A minibinder against a bacterial acetyltransferase

The starting design is a helical minibinder of 69 residues, directed at a bacterial acetyltransferase. It has no reliably predicted position on that target, so none of its residues can yet be assigned a partner. Every structure and every verdict on binding here comes from computation, not from experiment.

The target sequence is MADIKQGDHKFYTGEDENNPETVITYNDVSDDQIEINHTGVPSEMGGQGLGTALVEAVVNYARDNGKKVSATCPFAAKVIEKHPEFQDVYKG

The starting binder sequence is STVAAIRRIVAEEGELDLEDIVDDILDEAEANGGSEDTVSPEAASEILAILRSHNMKIFRRVKAAIDAQ

Each mutant is compared with its parent, the best design up to that point, and all replacements are in the binder.

The first mutant is Ser53Val, which exchanges a small hydroxyl side chain in the third helix for a branched hydrophobic one. With Ser53Val, the binder is expected to bind less tightly. It still has no definite placement, so contacts cannot explain the decline, and serine stays.

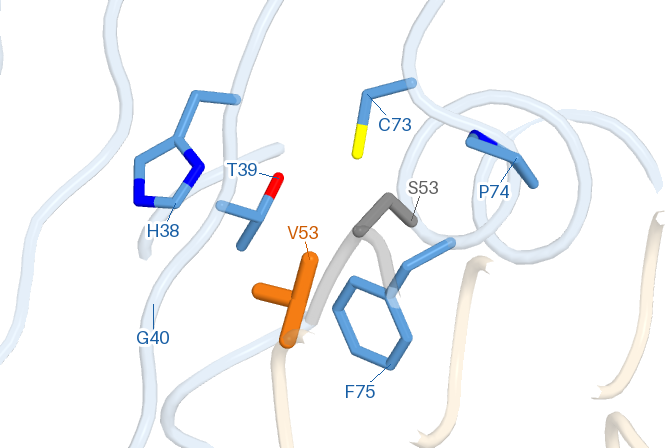
Ser53Val near target His38, Thr39, Pro74 and Phe75, with the old side chain in gray, the new one in orange and target residues in blue. Only one of the repeated predictions is pictured each time, with dashes for its possible hydrogen bonds; the discussion ignores those that don't recur across predictions.

Glu15Lys reverses a charge in the loop between the first two helices, where the glutamate has no known partner. If this replacement goes ahead, the parent is predicted to remain the better binder. The mutant also fails to settle on the target. A preference for negative charge here is possible, but no contact demonstrates it.

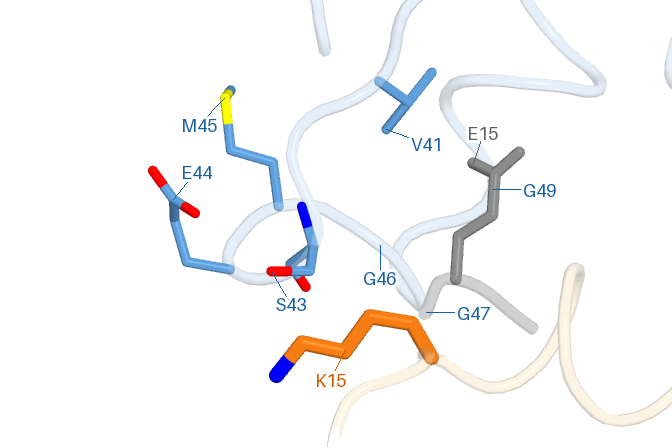
Glu15Lys near target Val41, Ser43, Gly47 and Gly49.

Leu18Ile moves the branch point of a hydrophobic side chain in the second helix, again with no established contacts. Predicted affinity after Leu18Ile stands about level with that of the parent. Neither isomer yields a trustworthy complex, and leucine is kept.

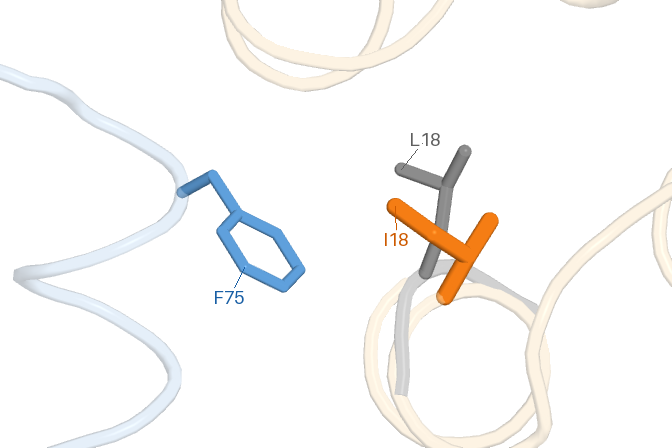
Leu18Ile beside target Phe75.

Asn55Phe puts an aromatic ring in place of an amide in the loop after the third helix, whose position on the target is unresolved. Following Asn55Phe, the modelled complex shows impaired binding. Phenylalanine gives up the amide's capacity for hydrogen bonds, but with the docking still uncertain, the cause remains open.

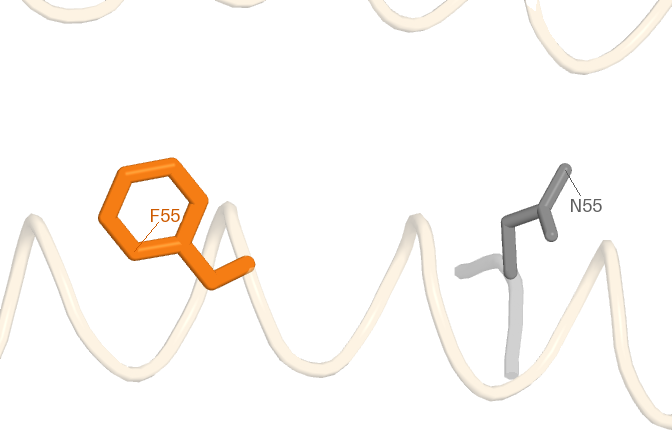
Asn55Phe, with the old binder laid onto the new pose and no target residue close enough to draw.

Glu13Val + Asp17Glu + Leu18Glu removes an acid from the first helix, lengthens one in the second and adds another beside it. None of the old residues has an assigned partner. The computed result is weaker binding to the target. No dependable arrangement emerges, and the loss cannot be traced to any one replacement.

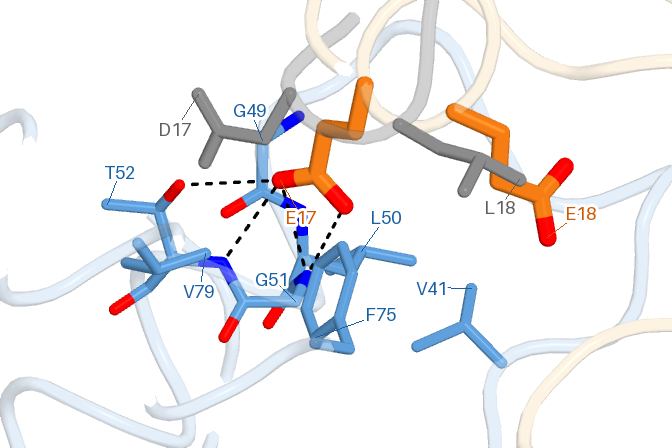
Asp17Glu and Leu18Glu near target Gly51, Thr52, Phe75 and Val79.

Glu13Gln returns to the end of the first helix, still without known contacts, and removes the charge while keeping the shape. With Glu13Gln, the binder is expected to bind more tightly, and it becomes the parent. It now takes a definite position, with the backbone of Gln13 hydrogen-bonded to that of target Gly47. Since that bond does not use the side chain, the benefit is probably indirect: a neutral amide may lie against this glycine-rich target loop more easily than a carboxylate, which is costly to strip of water.

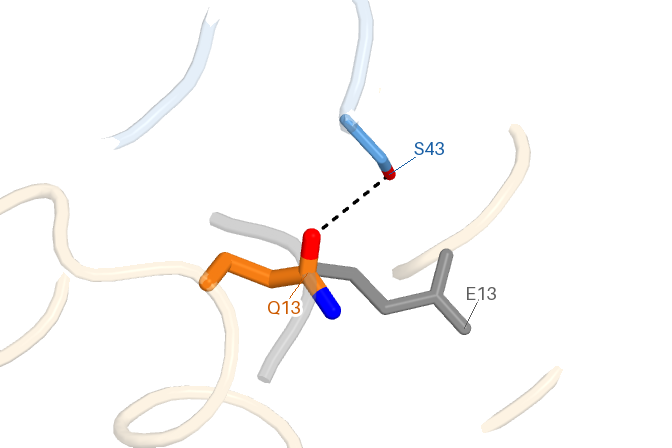
Glu13Gln beside target Ser43.

Glu46Arg reverses the charge of a third-helix residue that forms a salt bridge with target Lys78. If it goes ahead, the parent is predicted to be by far the better binder. The mutant loses its defined placement altogether. The likely reason is that an attraction between opposite charges has become a repulsion between arginine and lysine.

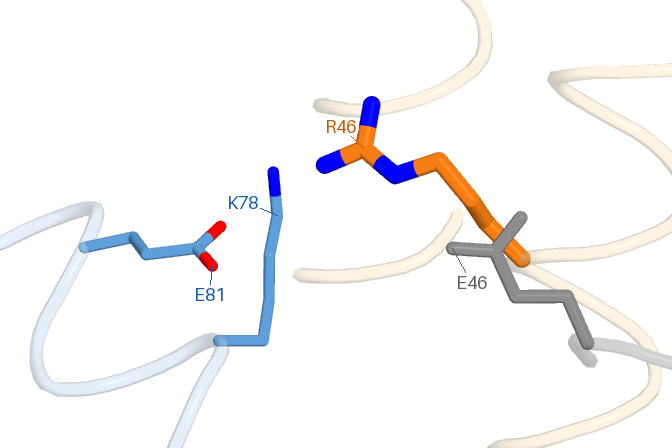
Glu46Arg near target Lys78 and Glu81.

Met56Lys alters a fourth-helix residue that has no lasting contact with the target. Predicted affinity after Met56Lys stands above that of the parent, and the replacement is carried forward. The lysine finds no steady partner either, and a hydrogen bond from the binder's Ser53 backbone to target His38 disappears. The contacts do not explain the gain, though a charged side chain may suit an exposed position better than methionine.

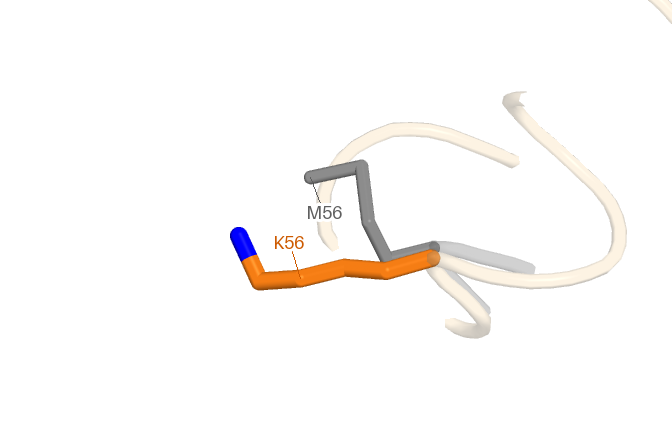
Met56Lys, with no target residue close enough to draw.

Glu46Tyr replaces the salt-bridge partner of target Lys78 with a large, neutral aromatic residue. Following Glu46Tyr, the modelled complex shows severely impaired binding. The binder no longer docks convincingly. Charge repulsion cannot be the cause this time, which suggests that the missing carboxylate matters, perhaps along with the added bulk.

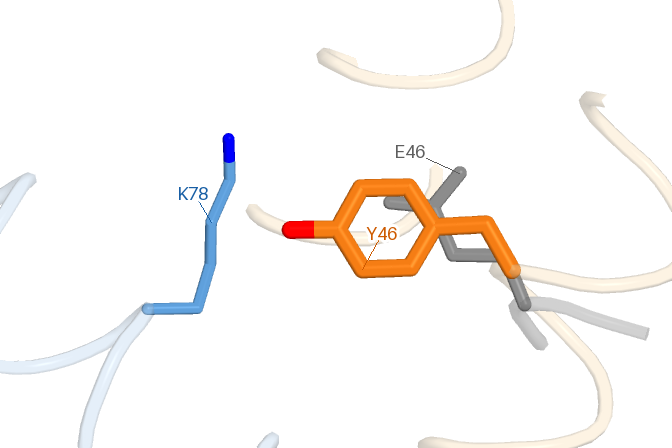
Glu46Tyr beside target Lys78.

Glu46Asn puts a short, neutral amide at the same position, in place of the acid that reaches target Lys78. The computed result is weaker binding, and glutamate stays. Asn46 makes no persistent contact with the target. Taken together, the variants suggest that losing the salt bridge is costly in itself, and that a bulky or positive substitute adds to the cost.

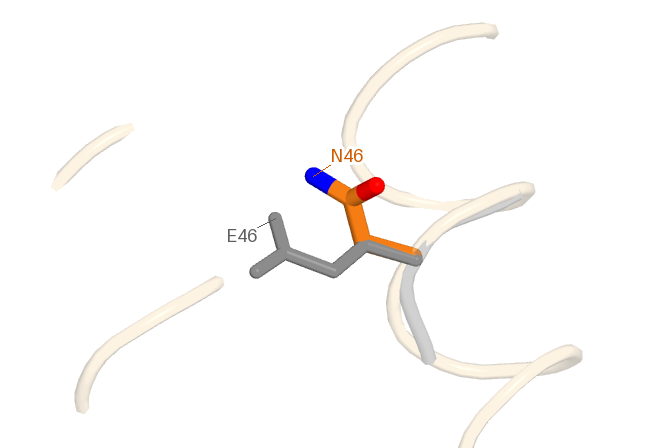
Glu46Asn, with the old binder laid onto the new pose and no target residue close enough to draw.

Asp17Gln changes a second-helix residue that hydrogen-bonds to target Thr52 and His83. With Asp17Gln, the binder is expected to bind far less tightly. Its position on the target becomes uncertain. Glutamine can form hydrogen bonds too, but it is longer and uncharged, so these partners probably need the reach or the charge of aspartate, or both.

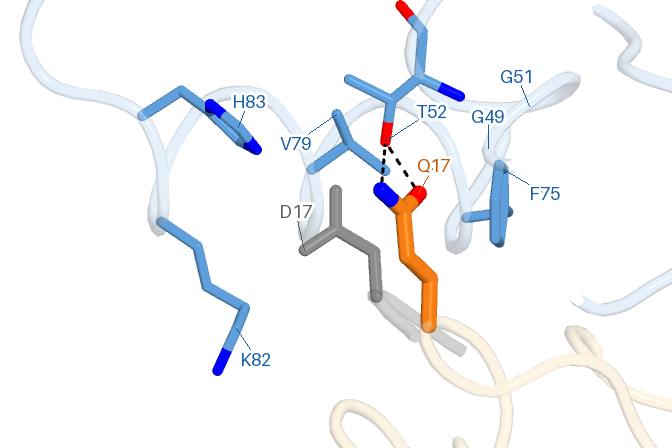
Asp17Gln near target Thr52, Val79, Lys82 and His83.

His54Tyr enlarges the ring at the end of the third helix. The histidine hydrogen-bonds to target Thr39, rests against target Val41 and Phe75, and pairs its backbone with that of Val41. If His54Tyr goes ahead, the parent is predicted to be outperformed, so the mutant takes its place.

Tyr54 keeps the packing and the backbone bond but gives up the bond to Thr39. Elsewhere, the binder's Ser53 backbone bonds to Thr39, while its Glu15 gains packing against target Gly49 and a hydrogen bond to the target Thr52 backbone. Binder Ile21 and Asn55 lose their packing against target Phe75 and Pro42, respectively. The larger ring plausibly fills the hydrophobic patch better and shifts how its neighbors sit.

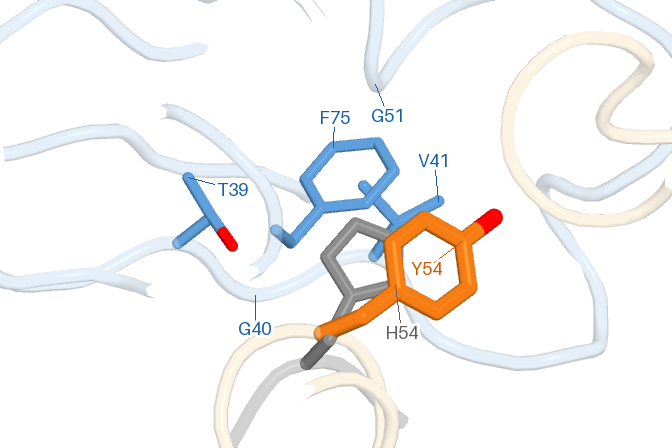
His54Tyr near target Thr39, Val41 and Phe75.

Ile50Val + Ser53His + Tyr54Phe reworks the contact face of the third helix. Ile50 lies against target Pro74, Phe75 and Lys78. Ser53 touches target Pro74 and hydrogen-bonds to Thr39 and the Phe75 backbone, and Tyr54 holds the Val41 and Phe75 patch. Predicted affinity after these replacements stands far below that of the parent.

Val50 and Phe54 keep their predecessors' partners, but His53 retains only the contact with Pro74. Binder Glu15 trades its bonds to the target backbone at Gly51 and Thr52 for ones at Gly47 and Gly49, Asn55 loses its bond to target Ser43, and Ile21 regains target Phe75. A histidine too large for the serine's place could explain this shift, although none of the three replacements is tested alone.

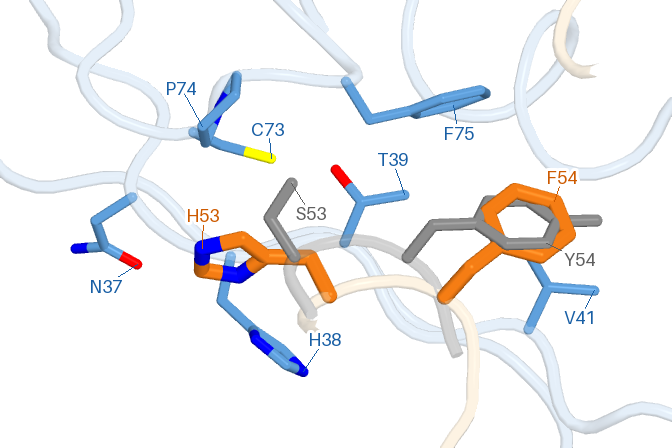
Tyr54Phe and Ser53His near target Thr39, Val41, Pro74 and Phe75.

Gln13Glu restores the original acid at the position whose backbone bonds to target Gly47. Following Gln13Glu, the modelled complex shows impaired binding, and glutamine is retained. Glu13 only grazes target Ser43 and Gly46. The bond to Gly47 passes to binder Gly14, and binder Ile21 meets target Phe75. The complex now survives with the acid present, but the result again suggests that this target loop prefers a neutral amide.

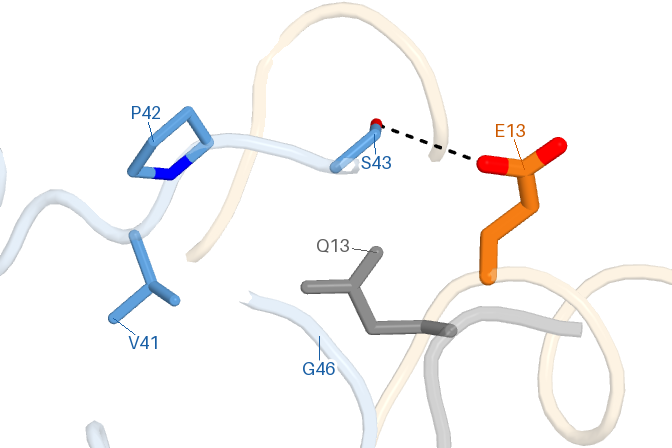
Gln13Glu near target Val41, Pro42, Ser43 and Gly46.

Glu15Arg + Asp17Glu + Ile50Ala changes three interface residues. Glu15 lies against target Gly49, Gly51 and Phe75, and hydrogen-bonds to the Gly51 and Thr52 backbone and the Thr52 side chain. Asp17 bonds to target Thr52 and His83, and Ile50 covers target Pro74, Phe75 and Lys78. The computed result is much weaker binding, with no credible placement. Arginine cannot accept hydrogen bonds as a carboxylate does, glutamate may overreach the aspartate's partners, and alanine offers little packing surface. Any of these could be responsible.

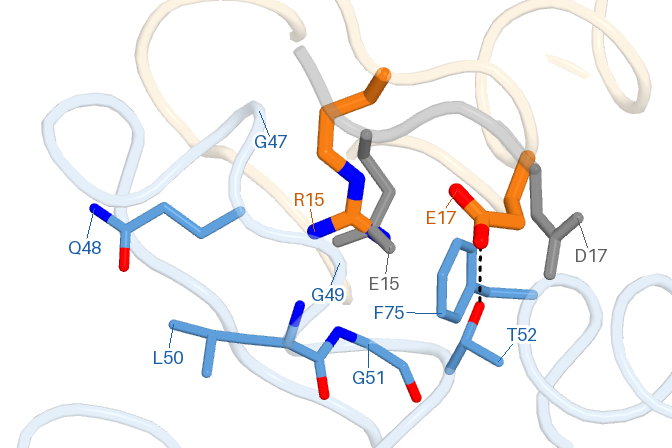
Asp17Glu and Glu15Arg near target Gly49, Gly51, Thr52 and Phe75.

Glu15Asp + Ala49Leu + Tyr54Met shortens the acid that bonds to target Gly51 and Thr52, enlarges an alanine that just brushes target Pro74, and removes the ring lying on target Val41 and Phe75. With these replacements, the binder is expected to bind far less tightly. The model can no longer place it with confidence. Aspartate may fall short of the target backbone, leucine may crowd the proline, and methionine may fill the patch poorly, but their effects cannot be separated.

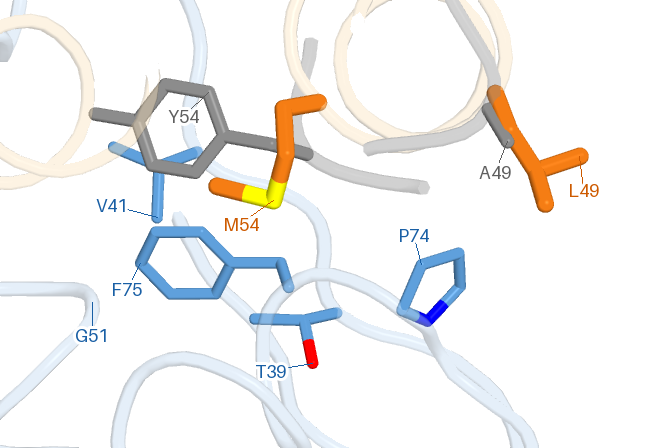
Tyr54Met and Ala49Leu near target Val41, Pro74 and Phe75.

Asp17Tyr + Ile21Tyr + Lys57His puts rings at three positions. Asp17 bonds to target Thr52 and His83, Ile21 packs against target Lys78 and Lys82, and Lys57 only skims target Ser43. If these replacements go ahead, the parent is predicted to be much the better binder. The defined complex is lost. Removing Asp17 may be enough, given the result with glutamine there, though two tyrosines on one helix face could also crowd the target.

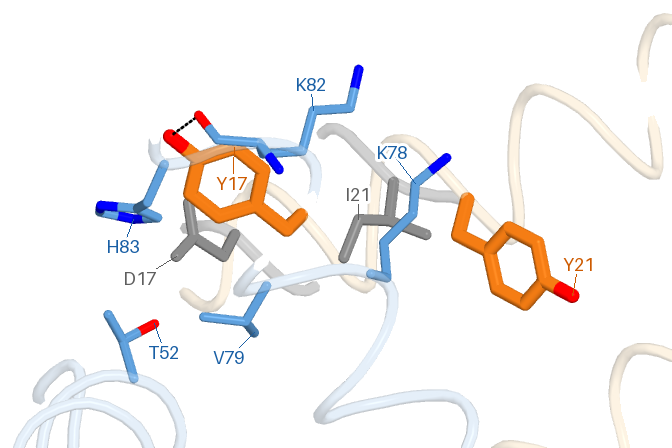
Asp17Tyr and Ile21Tyr near target Thr52, Lys78, Lys82 and His83.

Leu16Glu + Glu19Lys changes two residues at the start of the second helix, neither in regular contact with the target. Predicted affinity after this pair stands above that of the parent, and both are carried forward. The new side chains also stay clear of the target, but binder Asp20 gains a salt bridge with target Lys82. An acid and a base three residues apart can steady a helix, which might help to position Asp20. Neither replacement can be credited alone.

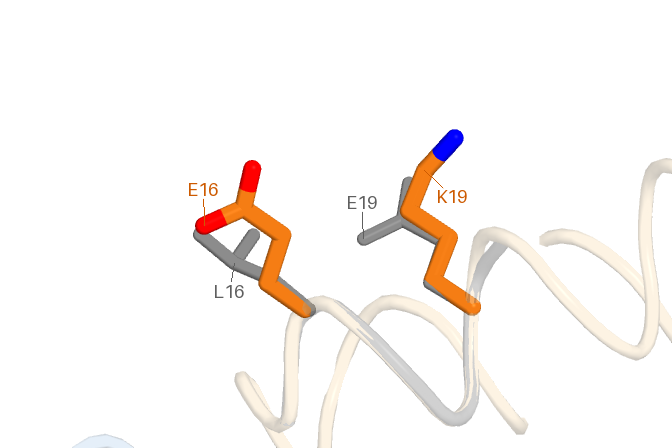
Leu16Glu and Glu19Lys, with no target residue close enough to draw.

Asn32Asp + Arg52Lys + Lys57Ala alters the second, third and fourth helices. Asn32 and Arg52 have no stable target partners, and Lys57 lies at the fringe of target Ser43. Following these replacements, the modelled complex shows improved binding, and all three are kept. None of the new residues holds a steady contact, although binder Asp17 now packs against target Lys82. The binder's more negative charge might suit the target's lysines, but the contacts offer no clear explanation.

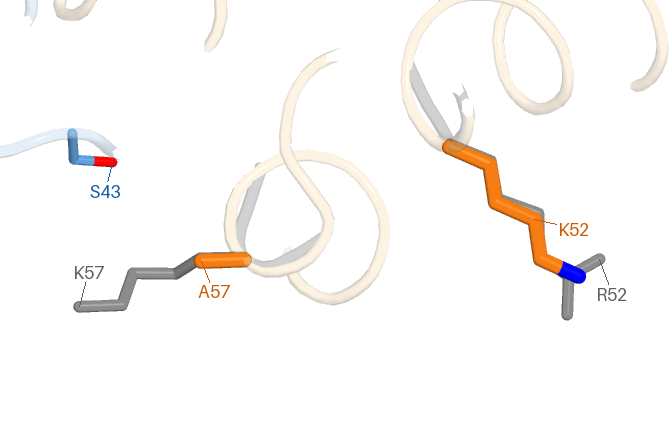
Lys57Ala and Arg52Lys, with target Ser43 drawn.

This mutant is the best design overall. It carries Glu13Gln + Leu16Glu + Glu19Lys + Asn32Asp + Arg52Lys + His54Tyr + Met56Lys + Lys57Ala, has a confidently modelled interface, and is predicted to bind far better than the starting design.

Its sequence is STVAAIRRIVAEQGEEDLKDIVDDILDEAEADGGSEDTVSPEAASEILAILKSYNKAIFRRVKAAIDAQ

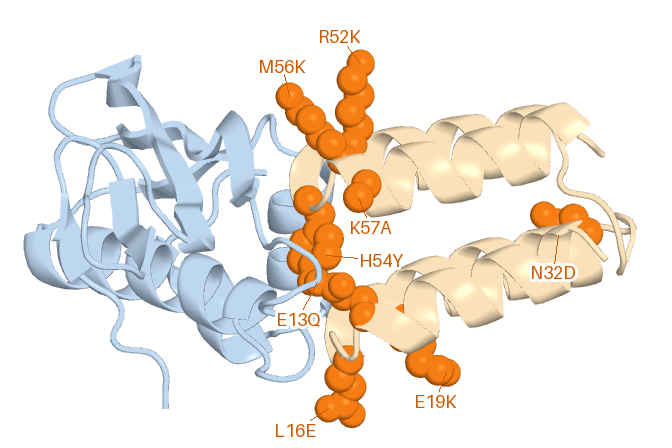
The whole final complex, with the target in pale blue, the binder in pale orange and side chains that differ from the start as orange spheres.

The predictions favor a binder that surrounds target Phe75 with hydrophobic side chains and secures the edges with polar ones. Binder Leu18, Ile50 and Tyr54 all pack on that ring. Tyr54 also covers target Val41 and is preferred to histidine, while Ile21 lies against target Lys78, Val79 and Lys82. Position 53 appears to need a small hydrogen-bonding residue, as serine fits against target Cys73 and Pro74 while bonding to Thr39 and the Phe75 backbone.

Acids are favored at the binder's Glu46, opposite target Lys78, and Asp17, opposite target Thr52 and His83, the two best supported by single replacements. Glu15 meets the target backbone at Gly51 and Thr52, and Asp20 pairs with target Lys82. Along the target loop from Val41 to Gly47, the models favor neutral amides: binder Gln13 and Asn55 both bond to the Val41 backbone, and Asn55 also to Ser43.

The predictions argue against an acid at binder position 13, loss of the acid at 17 or 46, a positive charge at 15, phenylalanine at 55 and, less certainly, anything larger than serine at 53. Charged residues away from the interface, as at 16, 19 and 56, accompany predicted gains, though for reasons that remain uncertain.